# Designing a minibinder for an anti-sigma factor antagonist

The target is an anti-sigma factor antagonist from Micromonosporaceae, possibly a single domain of it.

Target sequence: MDNAIRTTVADDGTVTVTVLGEIDYSRADDVAQSIRDALIDWSATLVRVDLRDASFIDSTGLGALIEGYRDVTERGGQFLVVNPTESFRRVLDVTGLAGFFGLISSSAGGAIDEARPERTSATGA

Starting binder, 73 residues: PSPFEKAVMYGEAVLELAIERLNPNLFNMAYGDYLDYLAMFEDDEEYKEKVKKYRKRAKKMLKEFEKLLKAAN

Predicted starting complex, target first:
């Protein structure tokens, strides 16, 4: 029943912040704080926010993710959101923020396709 | 900072981004949520003056957004 936030640290310095439960106004700051802690405690150069169980996110939750993005990139790091629900992914697509969090349409396929319209980009490293 | 003020800060971050990107879908969503959140505290003696303050700020942001949209068209 409780919302839970778990942090895991990989050998390569990647920190994954996994959010279980809903992200609303009462919990958004816990997410933002966990991202800041990854930067302070682990000196993370890649922070991934895993939303696999975050079925509801309102605008304050989105704001917390934006603050996390700014904190990480301001220190030269990389910030990604992974495993969003379909409803949250739709919000990001409609608002134009999917690329902001490293979410791109996977419909592009292929590991080597750089020729991209703005919609179906799969240009990874 | 109180939970109220942190939530307002996060909501404003989205509104500011929507203005920068000139994105009406993002602005409308964030504006509605922001006002709904403030309304939850409008009868609370401790918060009612802050609610009035933040409603004024949101209204100014809306006017700025509408002006920028008009200038872009």
């Amino acid at each position: 029943m409780d919302n839970a936030i778990r942090t895991t640290v990989a050998d390569d310095g990647t920190v994954t912040v996994t959010v279980l439960g809903e992200i609303d106004y009462s919990r958004a700051d816990d997410v933002a704080q966990s991202i800041r802690d990854a930067l302070i405690d682990w000196s993370a150069t890649l922070v991934r926010v895993d939303l696999r169980d975050a079925s509801f996110i309102d605008s304050t939750g989105l704001g917390a993710l934006i603050e996390g993005y700014r904190d990480v990139t301001e220190r030269g790091g990389q910030f990604l959101v992974v495993n969003p629900t379909e409803s949250f992914r739709r919000v990001l697509d409609v608002t134009g923020l999917a690329g902001f969090f490293g979410l791109i349409s996977s419909s592009a396929g292929g590991a080597i396709d750089e020729a991209r319209p703005e919609r179906t980009s799969a240009t990874g490293a | 900072p109180s939970p109220f003020e942190k939530a307002v800060m996060y909501g404003e971050a989205v509104l500011e981004l929507a203005i920068e990107r000139l994105n009406p879908n993002l602005f409308n969503m964030a504006y509605g949520d922001y006002l709904d959140y403030l309304a939850m505290f409008e009868d609370d003696e401790e918060y009612k003056e802050k609610v009035k303050k933040y409603r004024k700020r949101a209204k100014k942001m809306l006017k700025e957004f509408e002006k920028l949209l008009k200038a872009a068209n």

The target's site includes an acidic pair (Asp29, Glu67), a hydrophobic patch (Leu62, Ile66, Leu97, Phe100), a loop bearing Tyr25, and small polar residues such as Ser59, Thr60 and Thr95. The binder faces it with two helices and their connecting loop.

All structures and binding effects here are computed, not measured. Each variant mutates the working design, the best binder so far, and is compared with it.

## 1. Y10A

What happens when Tyr10, in the binder's first helix, shrinks to alanine?

Result: Y10A is predicted to impair binding and is dropped. Tyr10 hydrogen-bonds to target Asp29 and also rests against Ala28, Ala32, Thr60, Gly63, Ala64 and Glu67. The variant cannot be placed reliably on the target, probably because a methyl group cannot span that surface.

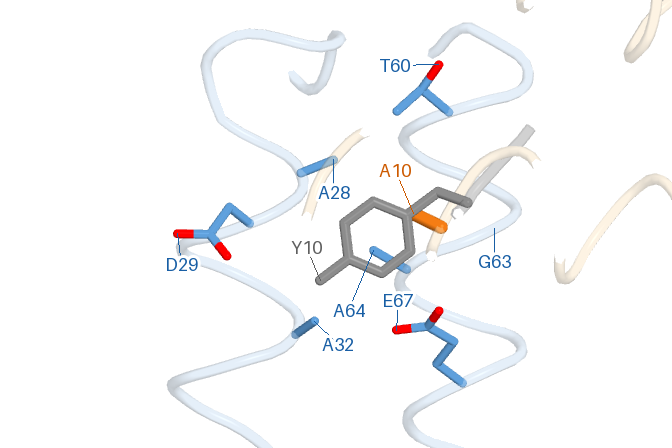
Y10A near target Asp29, Thr60 and Glu67, with the old side chain gray, the new one orange and target residues blue. These views use one predicted model apiece and draw its polar contacts as dashes; a bond that most other predictions lack is treated as absent in the text.

## 2. A7L/V14I/L17K

Does the first helix accept two larger hydrophobic residues and a lysine?

Result: This variant is a far poorer predicted binder and is discarded. Binder Ala7, Val14 and Leu17 contact target Tyr25, Leu62 and Ile66/Leu97, respectively; after mutation, the binding geometry is uncertain. Crowding or a charge on the hydrophobic patch could be responsible.

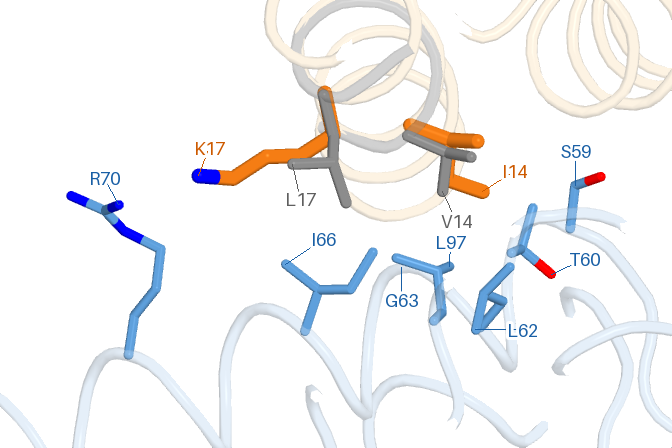
V14I/L17K laid onto the earlier design's pose, near target Leu62, Ile66 and Leu97.

## 3. A7R/Y10W/V14L

What if binder positions 7, 10 and 14 all grow?

Result: The variant is inferior by the score and is set aside. No dependable complex emerges to compare with the old contacts at target Tyr25, Asp29 and Leu62. Added bulk may hold the helix away, though no single mutation can be blamed.

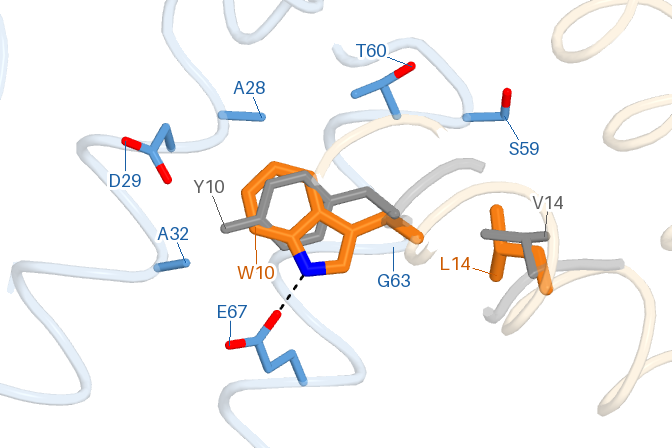
Y10W/V14L near target Asp29, Thr60 and Glu67.

## 4. Y10R

Can arginine stand in for the binder's Tyr10?

Result: Y10R is predicted to improve binding and enters the working design. Arg10 touches less of the target than tyrosine, but forms salt bridges with both Asp29 and Glu67. Pairing these acids with a long, positive side chain apparently outweighs the lost packing, including that of binder Val14 on target Leu62.

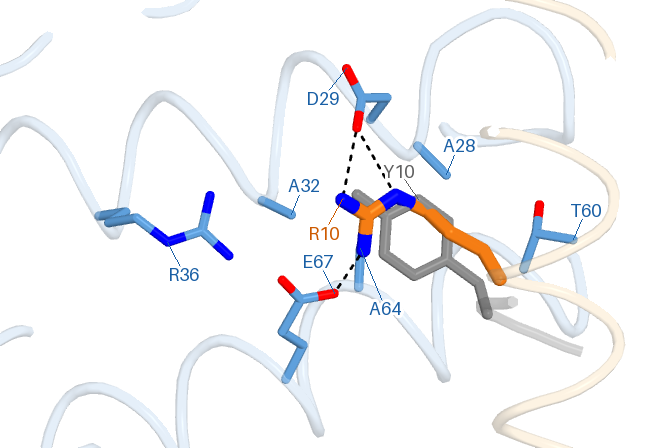
Y10R near target Asp29, Arg36 and Glu67.

## 5. Y37M

Does the binder's second helix need an aromatic ring at position 37?

Result: Y37M is predicted to be harmless but brings no clear gain, so Tyr37 stays. Methionine also lies against target Tyr25, joined by binder Met40 and Phe41, while binder Asp33 loses a hydrogen bond to target Ser59. Nonpolar contact seems sufficient here.

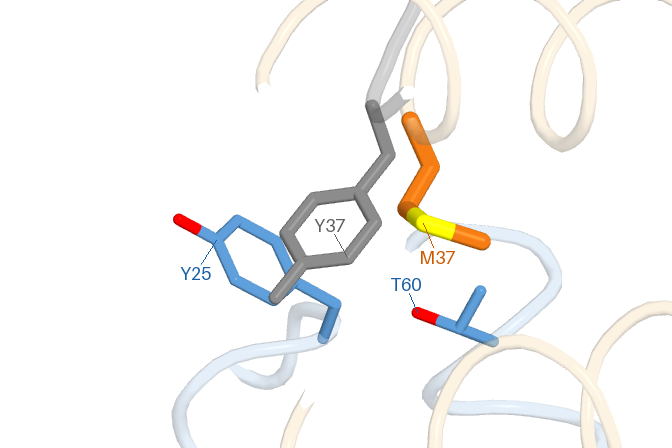
Y37M near target Tyr25 and Thr60.

## 6. A7R

How does arginine at binder position 7 fare alone?

Result: A7R is predicted to be very harmful and is rejected. Ala7 sits against target Tyr25, whereas the arginine variant has no trustworthy placement. The space probably suits a small residue, consistent with both earlier variants that enlarge it.

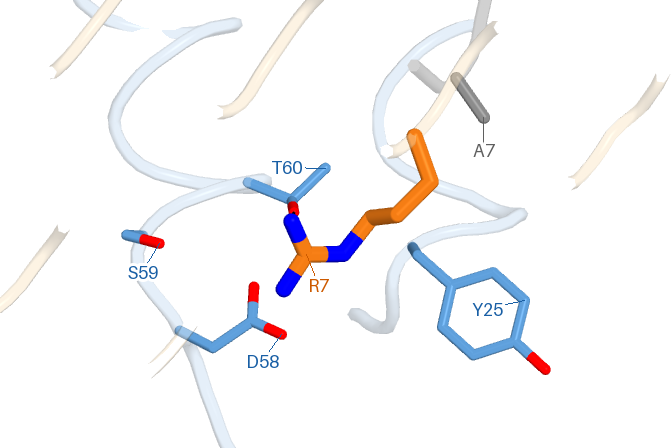
A7R near target Tyr25, Asp58 and Thr60.

## 7. N23D/L26I/Y37M

What follows from making the binder's loop more acidic while changing two second-helix residues?

Result: Binding is predicted to be greatly impaired, and the working design stands. Binder Asn23 hydrogen-bonds to the backbone of target Thr95, and Leu26 nestles against target Thr95 and Leu97. The variant's arrangement is uncertain. Since Y37M alone is tolerated, suspicion falls on the other mutations.

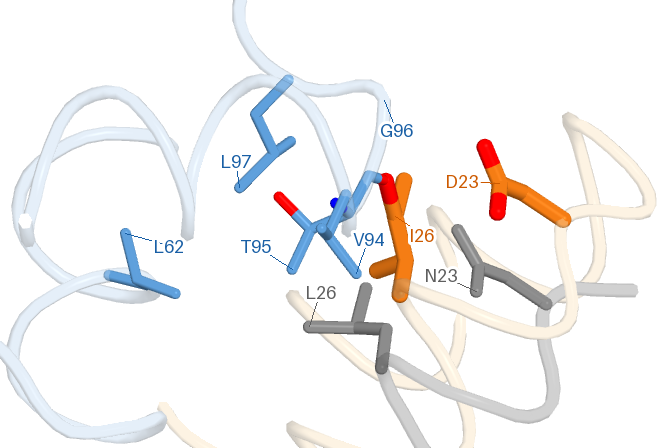
N23D/L26I near target Val94, Thr95 and Leu97.

## 8. G11M/M40R

What do methionine in the first helix and arginine in the second offer together?

Result: This is a far better predicted binder and becomes the working design. Binder Gly11 only grazes the target, while Met11 packs against Ser59 and Thr60. Binder Arg40 hydrogen-bonds to target Tyr25, where Met40 has no consistent contact.

Binder Val14 and Leu17 also gain contact with target Leu62 and Phe100, respectively, though some other packing disappears. Filling a gap, replacing a helix-weakening glycine and adding a hydrogen bond could each contribute.

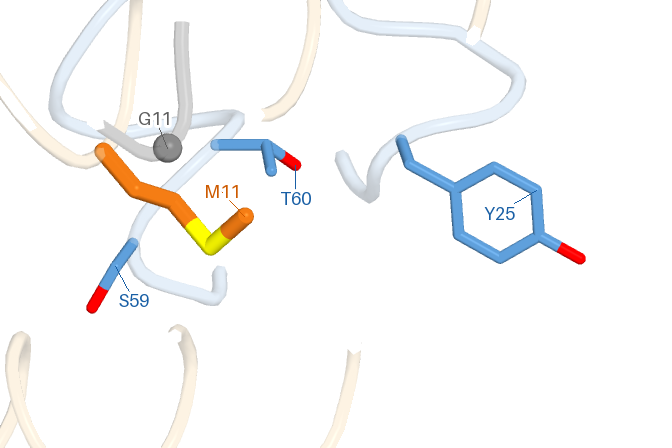
G11M near target Tyr25, Ser59 and Thr60.

## 9. P3A/A13L/R21I

How does the first helix respond to three aliphatic replacements?

Result: The variant is superior by the score, and all three mutations are kept. Binder Leu13 reaches target Ile66 and Glu67, which alanine does not steadily touch. Binder Ile21 settles against target Phe100, which arginine only brushes, and Asn23 adds a hydrogen bond to the backbone of target Val94.

Position 3 remains outside the interface. Fuller coverage of the hydrophobic patch is a plausible shared explanation.

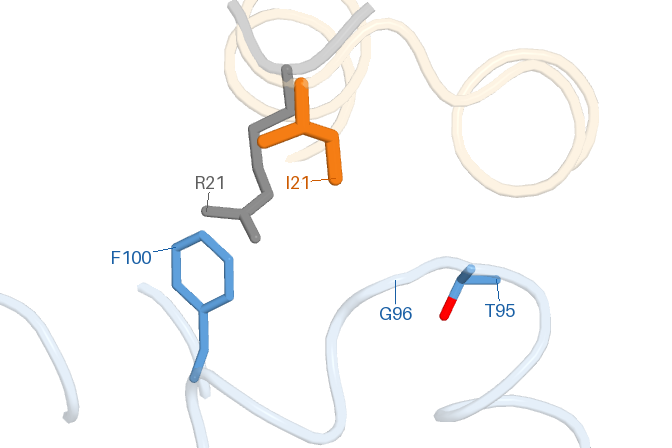
R21I near target Thr95, Gly96 and Phe100.

## 10. L13R/N23R/A30K

Is there room for three more positive charges on the binder?

Result: These mutations are predicted to be very harmful and are abandoned. They replace binder Leu13 on target Ile66, Asn23 at the target's Val94 and Thr95 backbone, and Ala30 beside target Ser59. With no reliable model of the complex, lost packing, lost hydrogen bonds and crowding all remain possible causes.

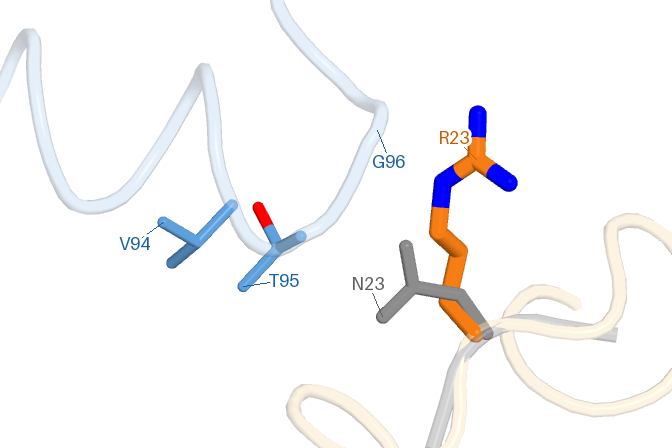
N23R laid onto the earlier design's pose, near target Val94, Thr95 and Gly96.

## 11. N23D

What does swapping the binder's loop asparagine for aspartate do by itself?

Result: N23D yields a much poorer predicted binder, so Asn23 stays. Aspartate still touches target Thr95 but loses the hydrogen bonds to the Val94 and Thr95 backbone. The likely reason is that an amide can donate hydrogen bonds to backbone carbonyls, while a similarly shaped carboxylate cannot.

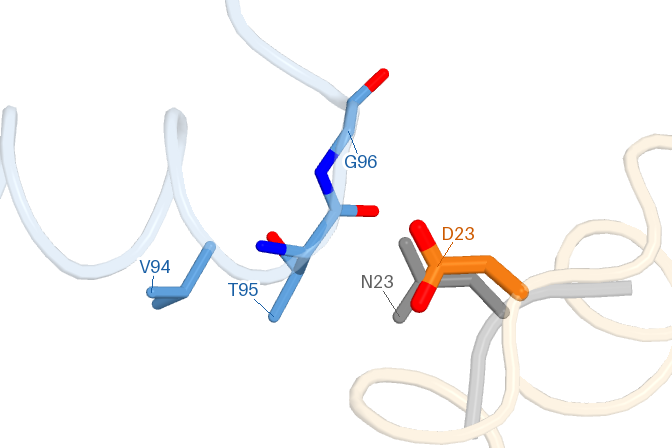
N23D near target Val94, Thr95 and Gly96.

## 12. R10W/D33H

Can aromatic rings replace a charged residue on each binder helix?

Result: The variant is far inferior by the score and is dropped. It removes the salt bridges from binder Arg10 to target Asp29 and Glu67, along with binder Asp33, which hydrogen-bonds to target Ser59 and its backbone. Its position on the target is doubtful, and either loss could matter.

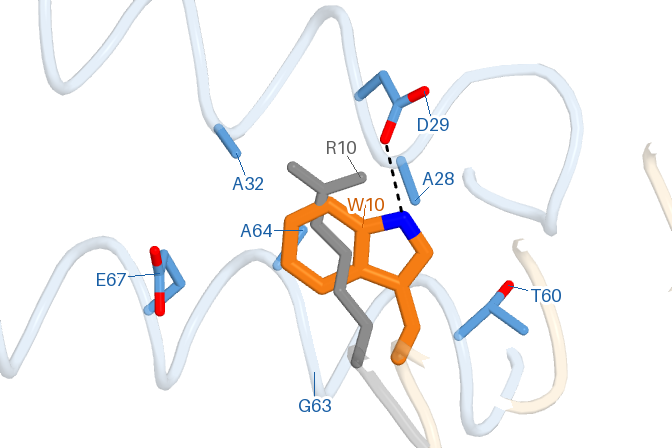
R10W near target Asp29, Gly63 and Glu67.

## 13. L13Y

Does tyrosine suit binder position 13?

Result: L13Y is predicted to impair binding, and leucine is retained. Leu13 contacts both target Ile66 and Glu67, but tyrosine keeps only Glu67. The rigid ring seems to fit the edge of the hydrophobic patch less well than a branched aliphatic chain.

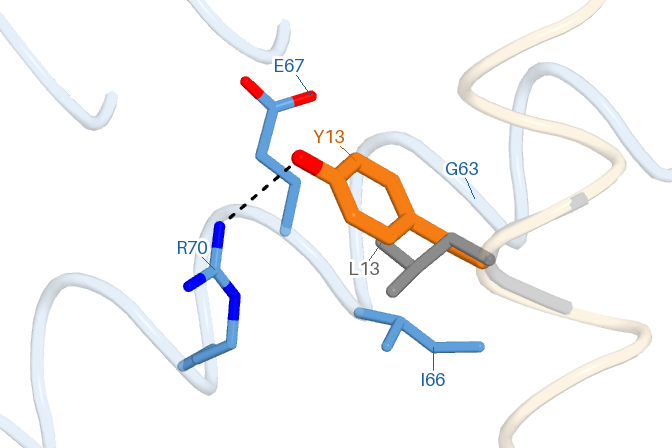
L13Y near target Ile66, Glu67 and Arg70.

## 14. R10Y/M11G/L13A

What if three first-helix positions return to their starting residues?

Result: The reversion is a far poorer predicted binder and is not kept. Binder Tyr10 regains its broad footprint but lacks the salt bridges, Gly11 gives up target Ser59 and Thr60, and Ala13 misses target Ile66. These positions appear important as a group.

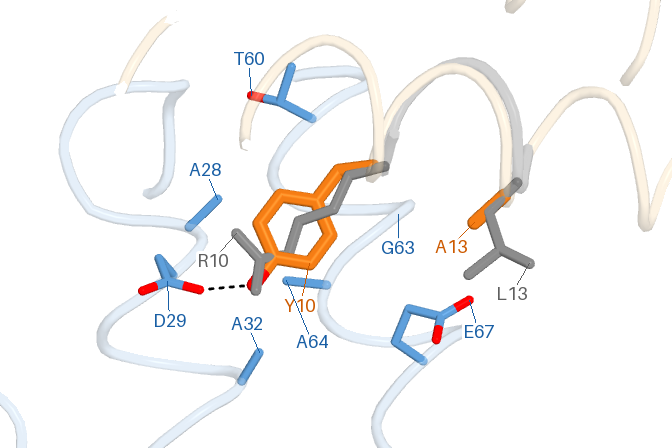
R10Y/L13A near target Asp29, Thr60 and Glu67.

## 15. L13K/I21K/N25R

How do basic residues fare at binder positions 13, 21 and 25?

Result: They are predicted to impair binding severely and are discarded. Binder Lys13 gains a salt bridge with target Glu67 but leaves Ile66, and Lys21 brings a charge against target Phe100. Binder Arg25 touches target Val94 without asparagine's hydrogen bond to its backbone. The new salt bridge apparently cannot offset these costs.

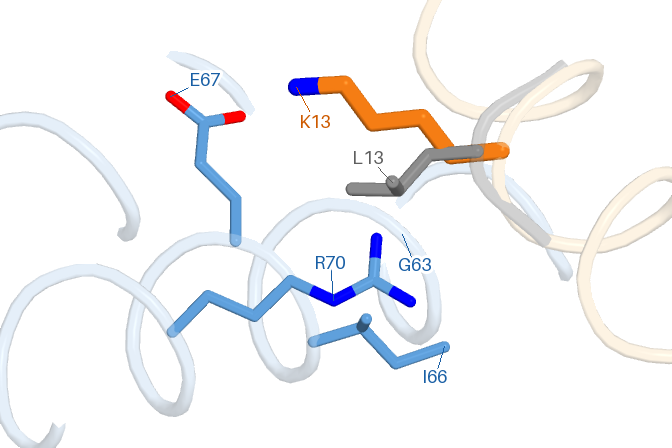
L13K near target Ile66, Glu67 and Arg70.

## 16. L26F

What happens when Leu26, in the binder's second helix, becomes phenylalanine?

Result: L26F is predicted to be very harmful, so leucine remains. The ring keeps target Thr95 and Leu97 and adds Leu62. However, binder Met11 loses contact with target Ser59, and binder Asn25 loses its hydrogen bond to target Val94. The extra bulk may shift the binder, although these small changes hardly explain so large a drop.

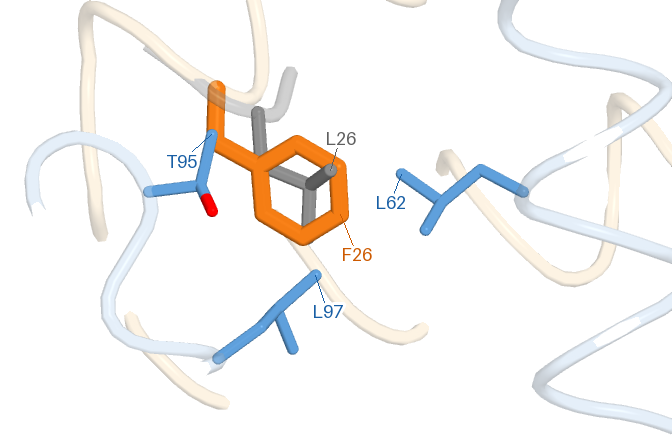
L26F near target Leu62, Thr95 and Leu97.

## 17. M11Y/L13I/E20N

How does the first helix take two reshaped side chains and one fewer charge?

Result: This variant is a better predicted binder and becomes the working design. Binder Tyr11 keeps contact with target Ser59 and Thr60, and Ile13 with target Ile66 and Glu67. Binder Arg10 now also touches target Thr60, while Asn20 forfeits glutamate's salt bridge with target Arg70. A closer fit is possible, but the contacts do not clearly explain the gain.

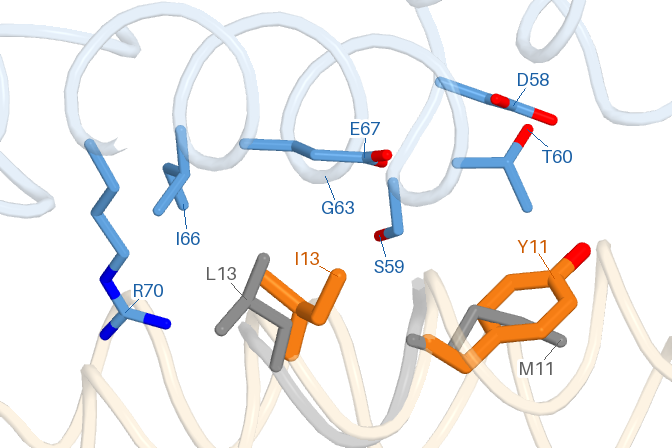
M11Y/L13I near target Ser59, Thr60, Ile66 and Glu67.

## What the predictions favor

The best design carries P3A/Y10R/G11Y/A13I/E20N/R21I/M40R. It is a far better predicted binder than the start, with a confidently modelled interface.

Final sequence: PSAFEKAVMRYEIVLELAINILNPNLFNMAYGDYLDYLARFEDDEEYKEKVKKYRKRAKKMLKEFEKLLKAAN

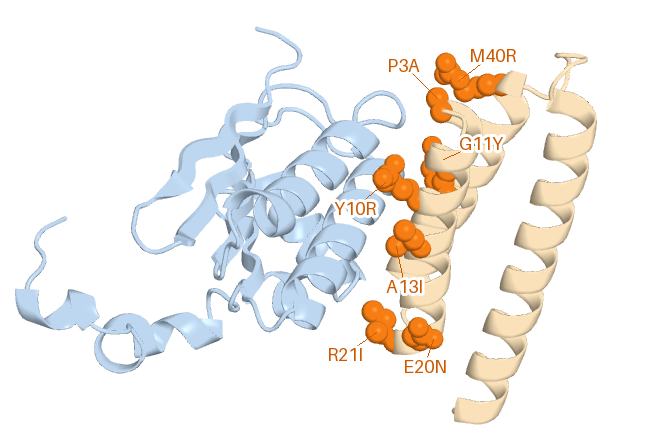
The final complex, with the target pale blue, the binder pale orange and side chains that differ from the start as orange spheres.

The predictions favor arginine at binder position 10, bridging target Asp29 and Glu67, and a substantial side chain such as methionine or tyrosine at 11, over target Ser59 and Thr60. The hydrophobic patch suits aliphatic binder residues: leucine or isoleucine at 13, with Val14, Leu17, Ile21 and Leu26.

Hydrogen bonds complete the interface, from binder Asn23 and Asn25 to the target backbone around Val94, binder Asp33 to target Ser59, and binder Arg40 to target Tyr25. Binder position 37 accepts tyrosine or methionine.

Single mutations argue against arginine at binder position 7, alanine at 10, tyrosine at 13, aspartate at 23 and phenylalanine at 26. Combined mutations suggest, less directly, keeping positive charges off the hydrophobic patch.